# Side-chain replacements in a minibinder against a bacterial thymidylate synthase

## Starting design

The starting design was an 85-residue minibinder, modelled against a bacterial protein listed as thymidylate synthase, possibly a single domain of it.

Target: MQRPTLAAVVQISPDVVFRELDGGMVILNLAGGTYYGLDEVGTRAWTLIRDGGALRRVLEALQSEYDVAPSVLERDLLDLVGRLCEKGLASVSPDST

Starting binder: PEMTFEEALEKYKDDPEYKKIVKEAAKELGLEEEEEEEEEEIKRIVKIAVAAAMGVLKFNKKPINKSMKKEIIEFAKEVKEILEQ

Folding the sequences together gives this model.
Amino acid sequence: MQRPTLAAVVQISPDVVFRELDGGMVILNLAGGTYYGLDEVGTRAWTLIRDGGALRRVLEALQSEYDVAPSVLERDLLDLVGRLCEKGLASVSPDST
Amino acid sequence: PEMTFEEALEKYKDDPEYKKIVKEAAKELGLEEEEEEEEEEIKRIVKIAVAAAMGVLKFNKKPINKSMKKEIIEFAKEVKEILEQ
């Protein structure tokens, strides 16, 4: 699967169950029989995606909240989303044009 | 971290903290250890939910205190509810 762009809208798979735990996230993929964990930054990204999956907006929020180079956050966010889609935890669609 | 359900169950099966949390979750859900049919599948998913939550907390170097045990149990209840519809 190719890496998504910031024009993408991300949707959480209906087949996952997740919960925030002490700033991290546990995610069960009930369809695939695996679990995944996220650290604090990944958890914030997941939460922003759940609340509104437009990656441009998600990135802007992360960049305002973390003192990390903006290009590093962008790369890490796109890598995370690509991994989530590869694992069946999320899907992407293009932004409305 | 990433792990299959089978790997997670095997990793924690003898952990005393894990076994205590699973027992508490099963008790709150009214599950008996001796049931083999539909309850076995539910008991398995409860065990998986506890193992996954513990694994994530440990990987993120977070303590499993009383408040967090309650959160783990609530996660297991949520997972069971979704499985049952």
């Amino acid at each position: 699967m190719q890496r998504p762009t910031l024009a993408a809208v991300v949707q959480i798979s209906p087949d996952v169950v997740f919960r925030e735990l002490d700033g991290g996230m546990v995610i069960l993929n009930l369809a695939g029989g695996t679990y995944y964990g996220l650290d604090e930054v990944g958890t914030r990204a997941w939460t922003l995606i759940r609340d509104g999956g437009a990656l441009r907006r998600v990135l802007e929020a992360l960049q305002s909240e973390y003192d990390v180079a903006p290009s590093v956050l962008e790369r890490d966010l796109l890598d995370l989303v690509g991994r989530l889609c590869e694992k069946g935890l999320a899907s992407v669609s293009p932004d409305s044009t | 971290p990433e792990m299959t359900f089978e790997e997670a169950l095997e990793k924690y099966k003898d952990d005393p903290e894990y076994k205590k949390i699973v027992k508490e979750a099963a008790k709150e859900l009214g599950l008996e250890e001796e049931e083999e049919e539909e309850e076995e599948e539910i008991k398995r998913i409860v065990k998986i939910a506890v193992a996954a939550a513990m694994g994530v907390l440990k990987f993120n170097k977070k303590p499993i205190n009383k408040s967090m045990k309650k959160e783990i149990i609530e996660f297991a209840k949520e997972v069971k509810e979704i499985l049952e519809q």

The binder's N-terminal residues ran alongside a target strand, making backbone hydrogen bonds from Pro1, Met3 and Phe5 to target Gly37, Tyr35 and Gly33. Its third helix lay over target Leu21, Val26 and Tyr35. Its fourth helix covered target Val17, Val26 and Leu28 and formed salt bridges with target Arg19.

All structures, and all verdicts on whether binding rose, fell or held, came from computation rather than measurement. Each design was compared with the best so far, termed the reference.

## Design 1: M3Y and F75Y

With M3Y and F75Y, the binder was predicted to bind much like the reference, the starting design. Tyr3 reproduced methionine's contacts with target Tyr35. Tyr75 kept phenylalanine's packing and added hydrogen bonds to the backbone of target Val17 and Leu28, perhaps offset by the cost of burying a hydroxyl.

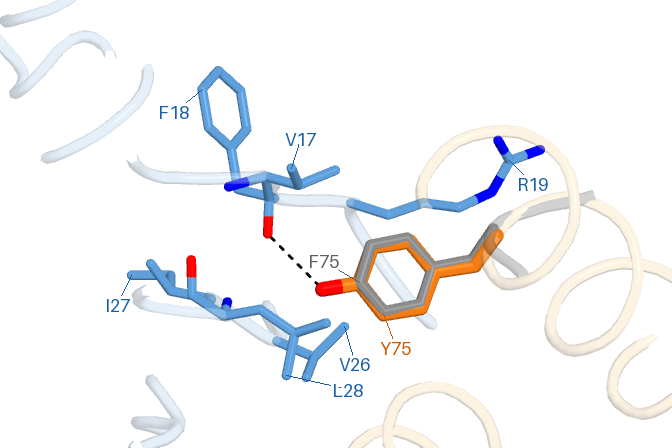
F75Y beside target Val17, Arg19, Val26 and Leu28, with the old side chain gray, the new one orange and target residues blue. In every panel, a dashed line is a polar contact in that particular model; a bond that most other predictions lack is treated as absent in the text.

## Design 2: T4M

T4M was essentially neutral for predicted binding. Thr4 had rested on target Thr34, whereas Met4 lay against target Tyr36, Leu38, Leu80, Arg83 and Leu84. So different a set of neighbours suggested a shifted pose, and the reference was retained.

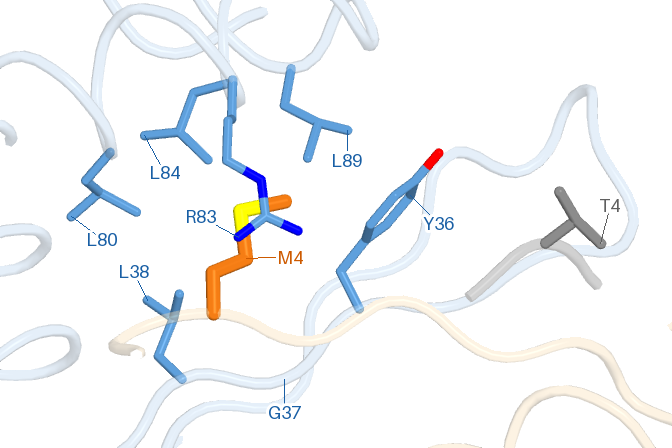
T4M near target Tyr36, Leu38, Leu80, Arg83 and Leu84, with the old binder overlaid on the new pose.

## Design 3: A52L and E78F

Together, A52L and E78F lowered predicted affinity sharply. Leu52 reached target Leu28 as well as Tyr35, but binder Ala8 lost Tyr35. Phe78 traded a salt bridge with target Arg19 for packing, and the bridge from binder Lys62 to target Glu40 also disappeared. Crowding, lost charge pairing or both may have been responsible.

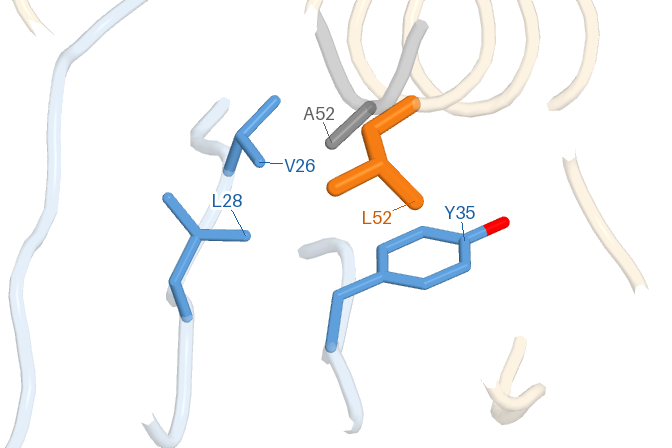
A52L among target Val26, Leu28 and Tyr35.

## Design 4: P1S

The binder with P1S was predicted to outbind the reference and took its place. Ser1 kept the backbone hydrogen bond to target Gly37 but gave up proline's packing there. No added contact explained the gain, though a small, polar, more flexible residue may have suited the end of the strand.

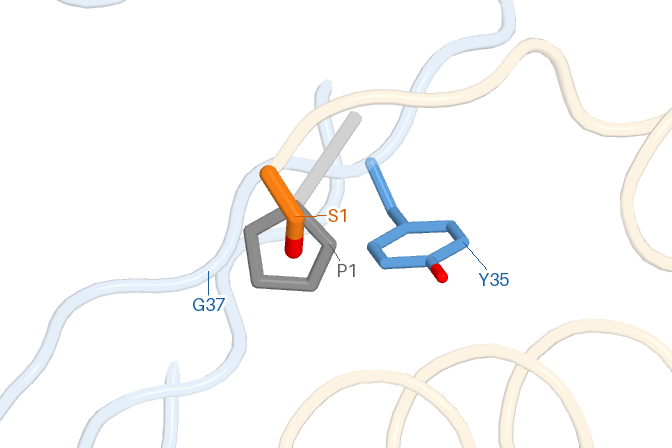
P1S beside target Tyr35 and Gly37.

## Design 5: T4N and F5S

Against the new reference, the T4N and F5S variant ranked lower for predicted binding. Position 4 only grazed the target before and after. Ser5 hydrogen-bonded to target Gly33 but lacked the ring that had covered target Leu28, Leu30 and Thr34. That lost packing was the likelier cause, although the replacements were not separated.

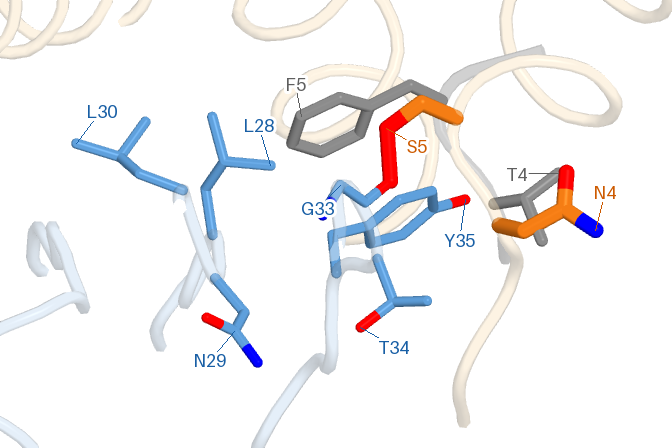
T4N and F5S near target Leu28, Leu30, Gly33 and Thr34.

## Design 6: E2Y and A49F

Introducing E2Y and A49F gave a much weaker predicted binder. Tyr2 packed against target Thr34, Tyr36 and Lys87 but could not keep glutamate's salt bridge to the lysine. Phe49, like alanine, scarcely reached target Leu28, so its bulk may instead have strained the binder's own fold.

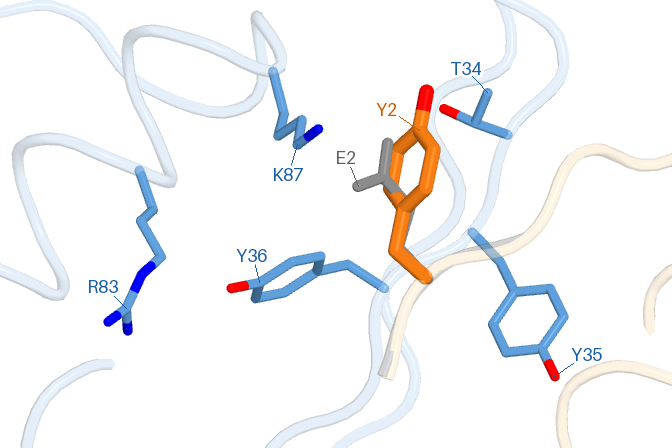
E2Y beside target Thr34, Tyr36 and Lys87.

## Design 7: S1L and M3V

S1L with M3V was a loss for predicted binding. Both positions kept their backbone hydrogen bonds, Val3 still touched target Tyr35, and Leu1 added packing against target Tyr35 and Gly37. These contacts did not account for the decline.

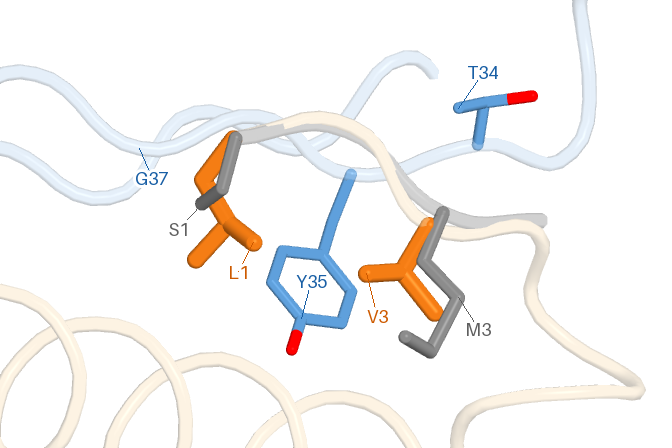
S1L and M3V along target Thr34, Tyr35 and Gly37.

## Design 8: N60L

N60L left predicted affinity about unchanged. Leu60 stayed against target Asp39 but lost asparagine's hydrogen bond to the backbone of target Leu38, which therefore appeared dispensable.

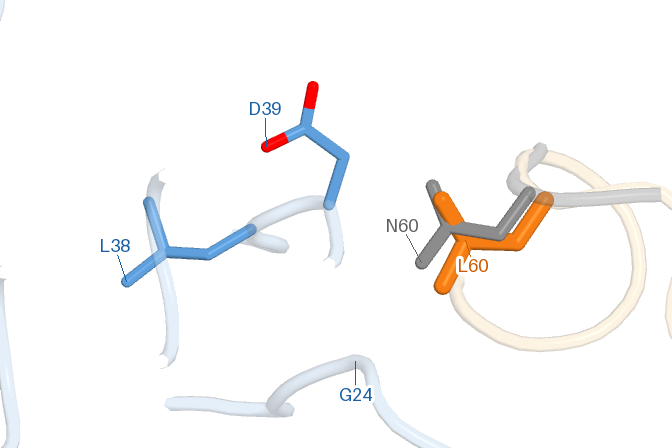
N60L near target Leu38 and Asp39.

## Design 9: V56I and E71Q

The binder with V56I and E71Q was predicted to underperform the reference. Ile56 touched the same target residues as valine, Val26, Tyr35 and Gly37, while Gln71 reduced a salt bridge with target Arg19 to a hydrogen bond. Binder Ser1 and Asn60 lost their hydrogen bonds to target Gly37 and Leu38, possibly because the larger isoleucine wedged the chains apart.

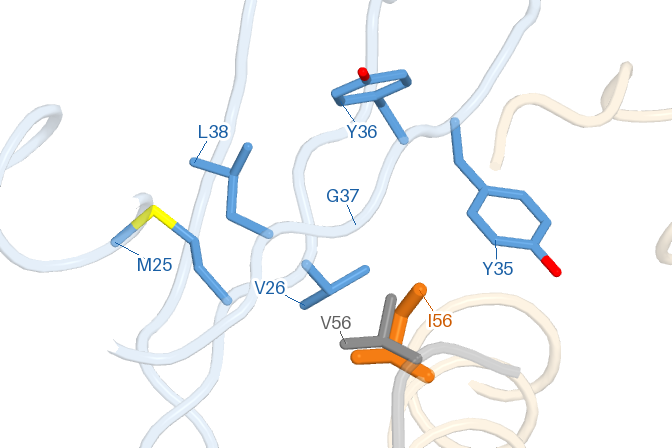
V56I against target Val26, Tyr35 and Gly37.

## Design 10: N60H

Compared with the reference, the N60H variant ranked lower for computed binding. His60 touched target Asp39 and lost the hydrogen bond to target Leu38, but leucine had done the same without penalty. Here binder Val56 also lost target Gly37, suggesting that the rigid ring disturbed nearby packing.

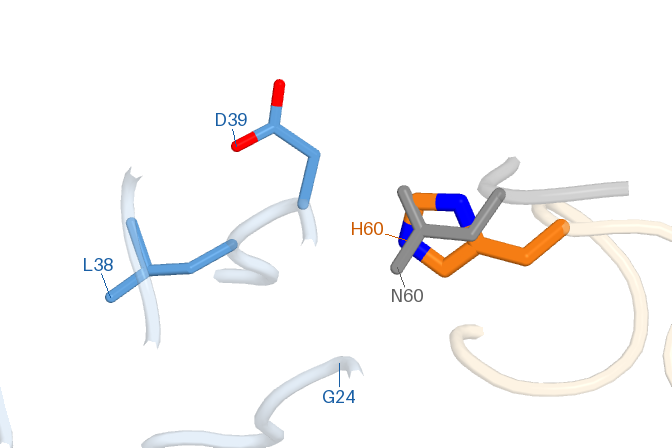
N60H near target Leu38 and Asp39.

## Design 11: S1V and E71K

With S1V and E71K, the binder ended up far weaker in the prediction. Val1 kept the backbone hydrogen bond to target Gly37 and added packing there. Lys71 removed the salt bridge and put a positive charge near target Arg19, which paired with binder Glu74 instead. Charge repulsion or a branched first residue could each have contributed.

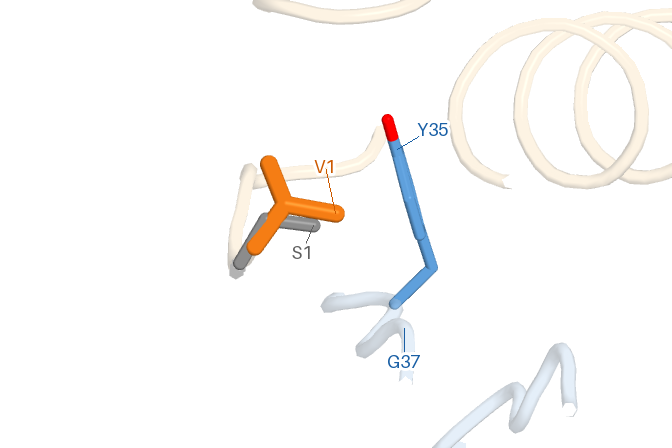
S1V beside target Tyr35 and Gly37.

## Design 12: S1Y

S1Y was a large loss for predicted binding. Tyr1 retained the backbone bond to target Gly37 and both packed against and hydrogen-bonded to target Tyr35, so the contacts offered no explanation. With the proline, leucine and valine designs, the result suggested that this terminus preferred a small polar side chain.

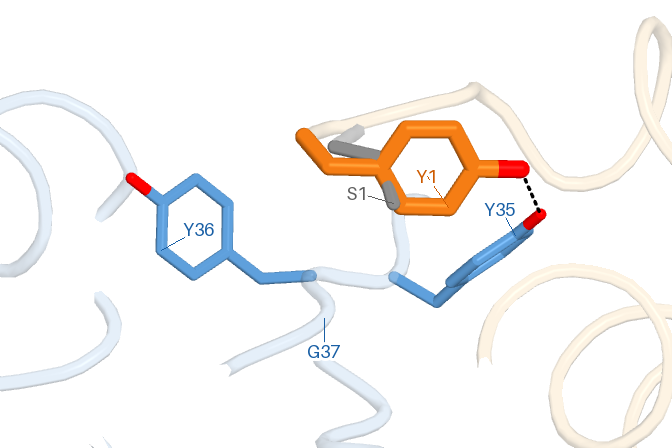
S1Y beside target Tyr35, Tyr36 and Gly37.

## Design 13: E71M

E71M kept predicted affinity roughly level. Met71 only brushed target Arg19, Glu20 and Leu21, and glutamate's salt bridge was gone. That bridge evidently contributed little, perhaps because binder Glu78 also paired with the arginine.

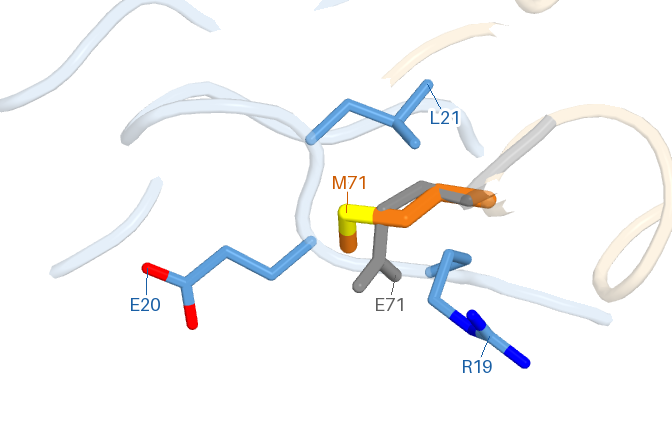
E71M near target Arg19, Glu20 and Leu21.

## Design 14: I82M

The binder with I82M was predicted to match the reference. Met82 kept isoleucine's contact with target Val17 and extended to target Leu30. This end of the hydrophobic patch seemed to accept a longer side chain without rewarding it.

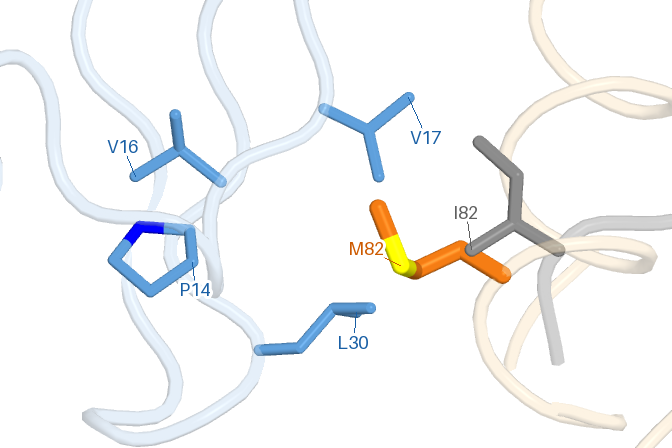
I82M near target Val17 and Leu30.

## Design 15: E71I

Set against the reference, the E71I variant ranked about equally for predicted binding. Ile71 packed against target Arg19, and binder Glu74 took over the salt bridge. Like methionine, it indicated that position 71 did not require a negative charge.

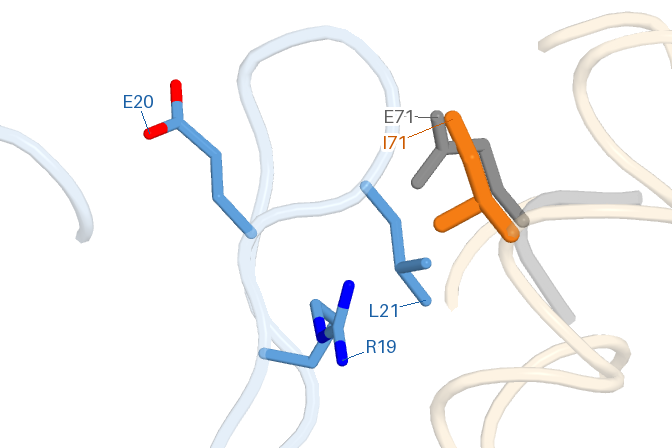
E71I near target Arg19, Glu20 and Leu21.

## Design 16: M3G and G55D

Introducing M3G and G55D gave a stronger predicted binder, which became the reference. Gly3 kept the backbone hydrogen bond to target Tyr35 but shed methionine's packing, and binder Val56 also left that ring. Asp55 packed against and hydrogen-bonded to Tyr35, which glycine had hardly reached. Removing the methionine may have made room for a polar partner to the tyrosine, but neither replacement was tested alone.

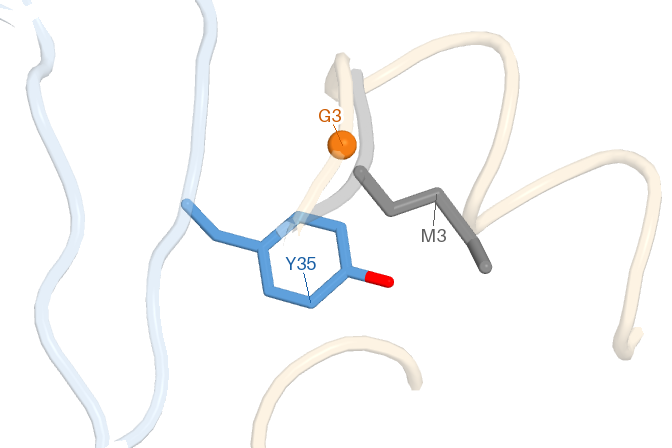
M3G beside target Tyr35.

## Design 17: K20E and M68I

K20E with M68I was about neutral for predicted binding and was not carried forward. Binder position 20 made no lasting target contact with either charge. Ile68 kept methionine's contact with target Asp22 but lost Leu21, apparently a minor contact.

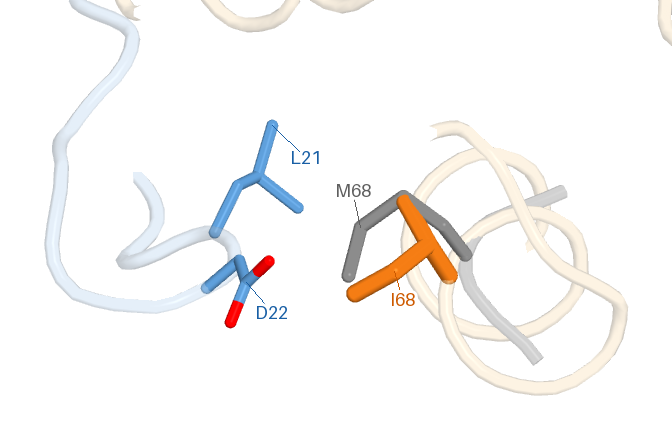
M68I near target Leu21 and Asp22.

## Design 18: K69M and E78D

K69M and E78D together had little effect on predicted affinity, so the reference stood. Neither Lys69 nor Met69 steadily engaged the target. The shorter Asp78 lost contact with target Val17 but kept the salt bridge to target Arg19, suggesting that charge mattered more than length.

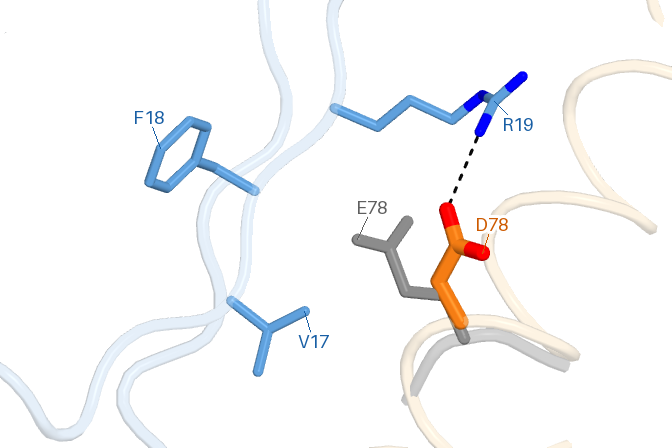
E78D beside target Val17, Phe18 and Arg19.

## Final design

The best overall was design 16, carrying P1S, M3G and G55D. It ranked far above the starting design for predicted binding, and its interface was modelled with confidence.

Final binder: SEGTFEEALEKYKDDPEYKKIVKEAAKELGLEEEEEEEEEEIKRIVKIAVAAAMDVLKFNKKPINKSMKKEIIEFAKEVKEILEQ

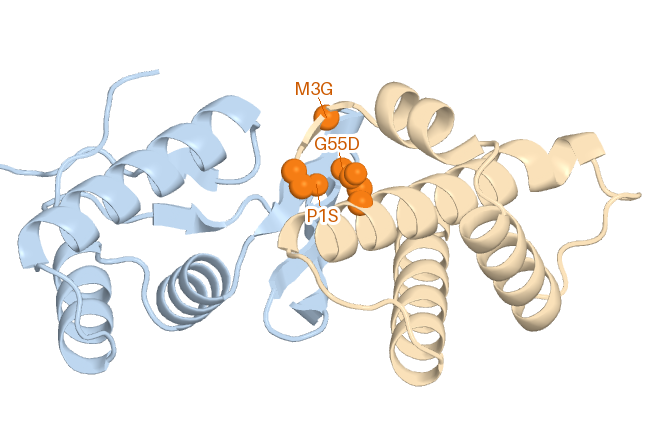
The final complex, with the target pale blue, the binder pale orange and side chains that differ from the start as orange spheres.

## What the predictions favored

The predictions favored backbone pairing of binder positions 1, 3 and 5 with target Gly37, Tyr35 and Gly33. Serine was the best residue tried at position 1, and Gly3 combined with Asp55 gave the preferred setting for target Tyr35.

Hydrophobic side chains carried much of the remaining interface. Binder Phe5 covered target Leu28 and Leu30, while Phe75, Val79 and Ile82 gathered around target Val17, with Phe75 also spanning Val26 and Leu28. Designs that enlarged binder Ala49, Ala52 or Val56, or shrank Phe5, fared worse, although each carried a second replacement.

Acidic residues at binder positions 2 and 78, facing target Lys87 and Arg19, appeared worth keeping, again on evidence from paired replacements. Position 71 tolerated methionine or isoleucine, and position 60 leucine. The predictions argued against bulky or hydrophobic residues at position 1, histidine at 60 and, less certainly, lysine at 71. Additional contacts alone did not reliably improve predicted binding.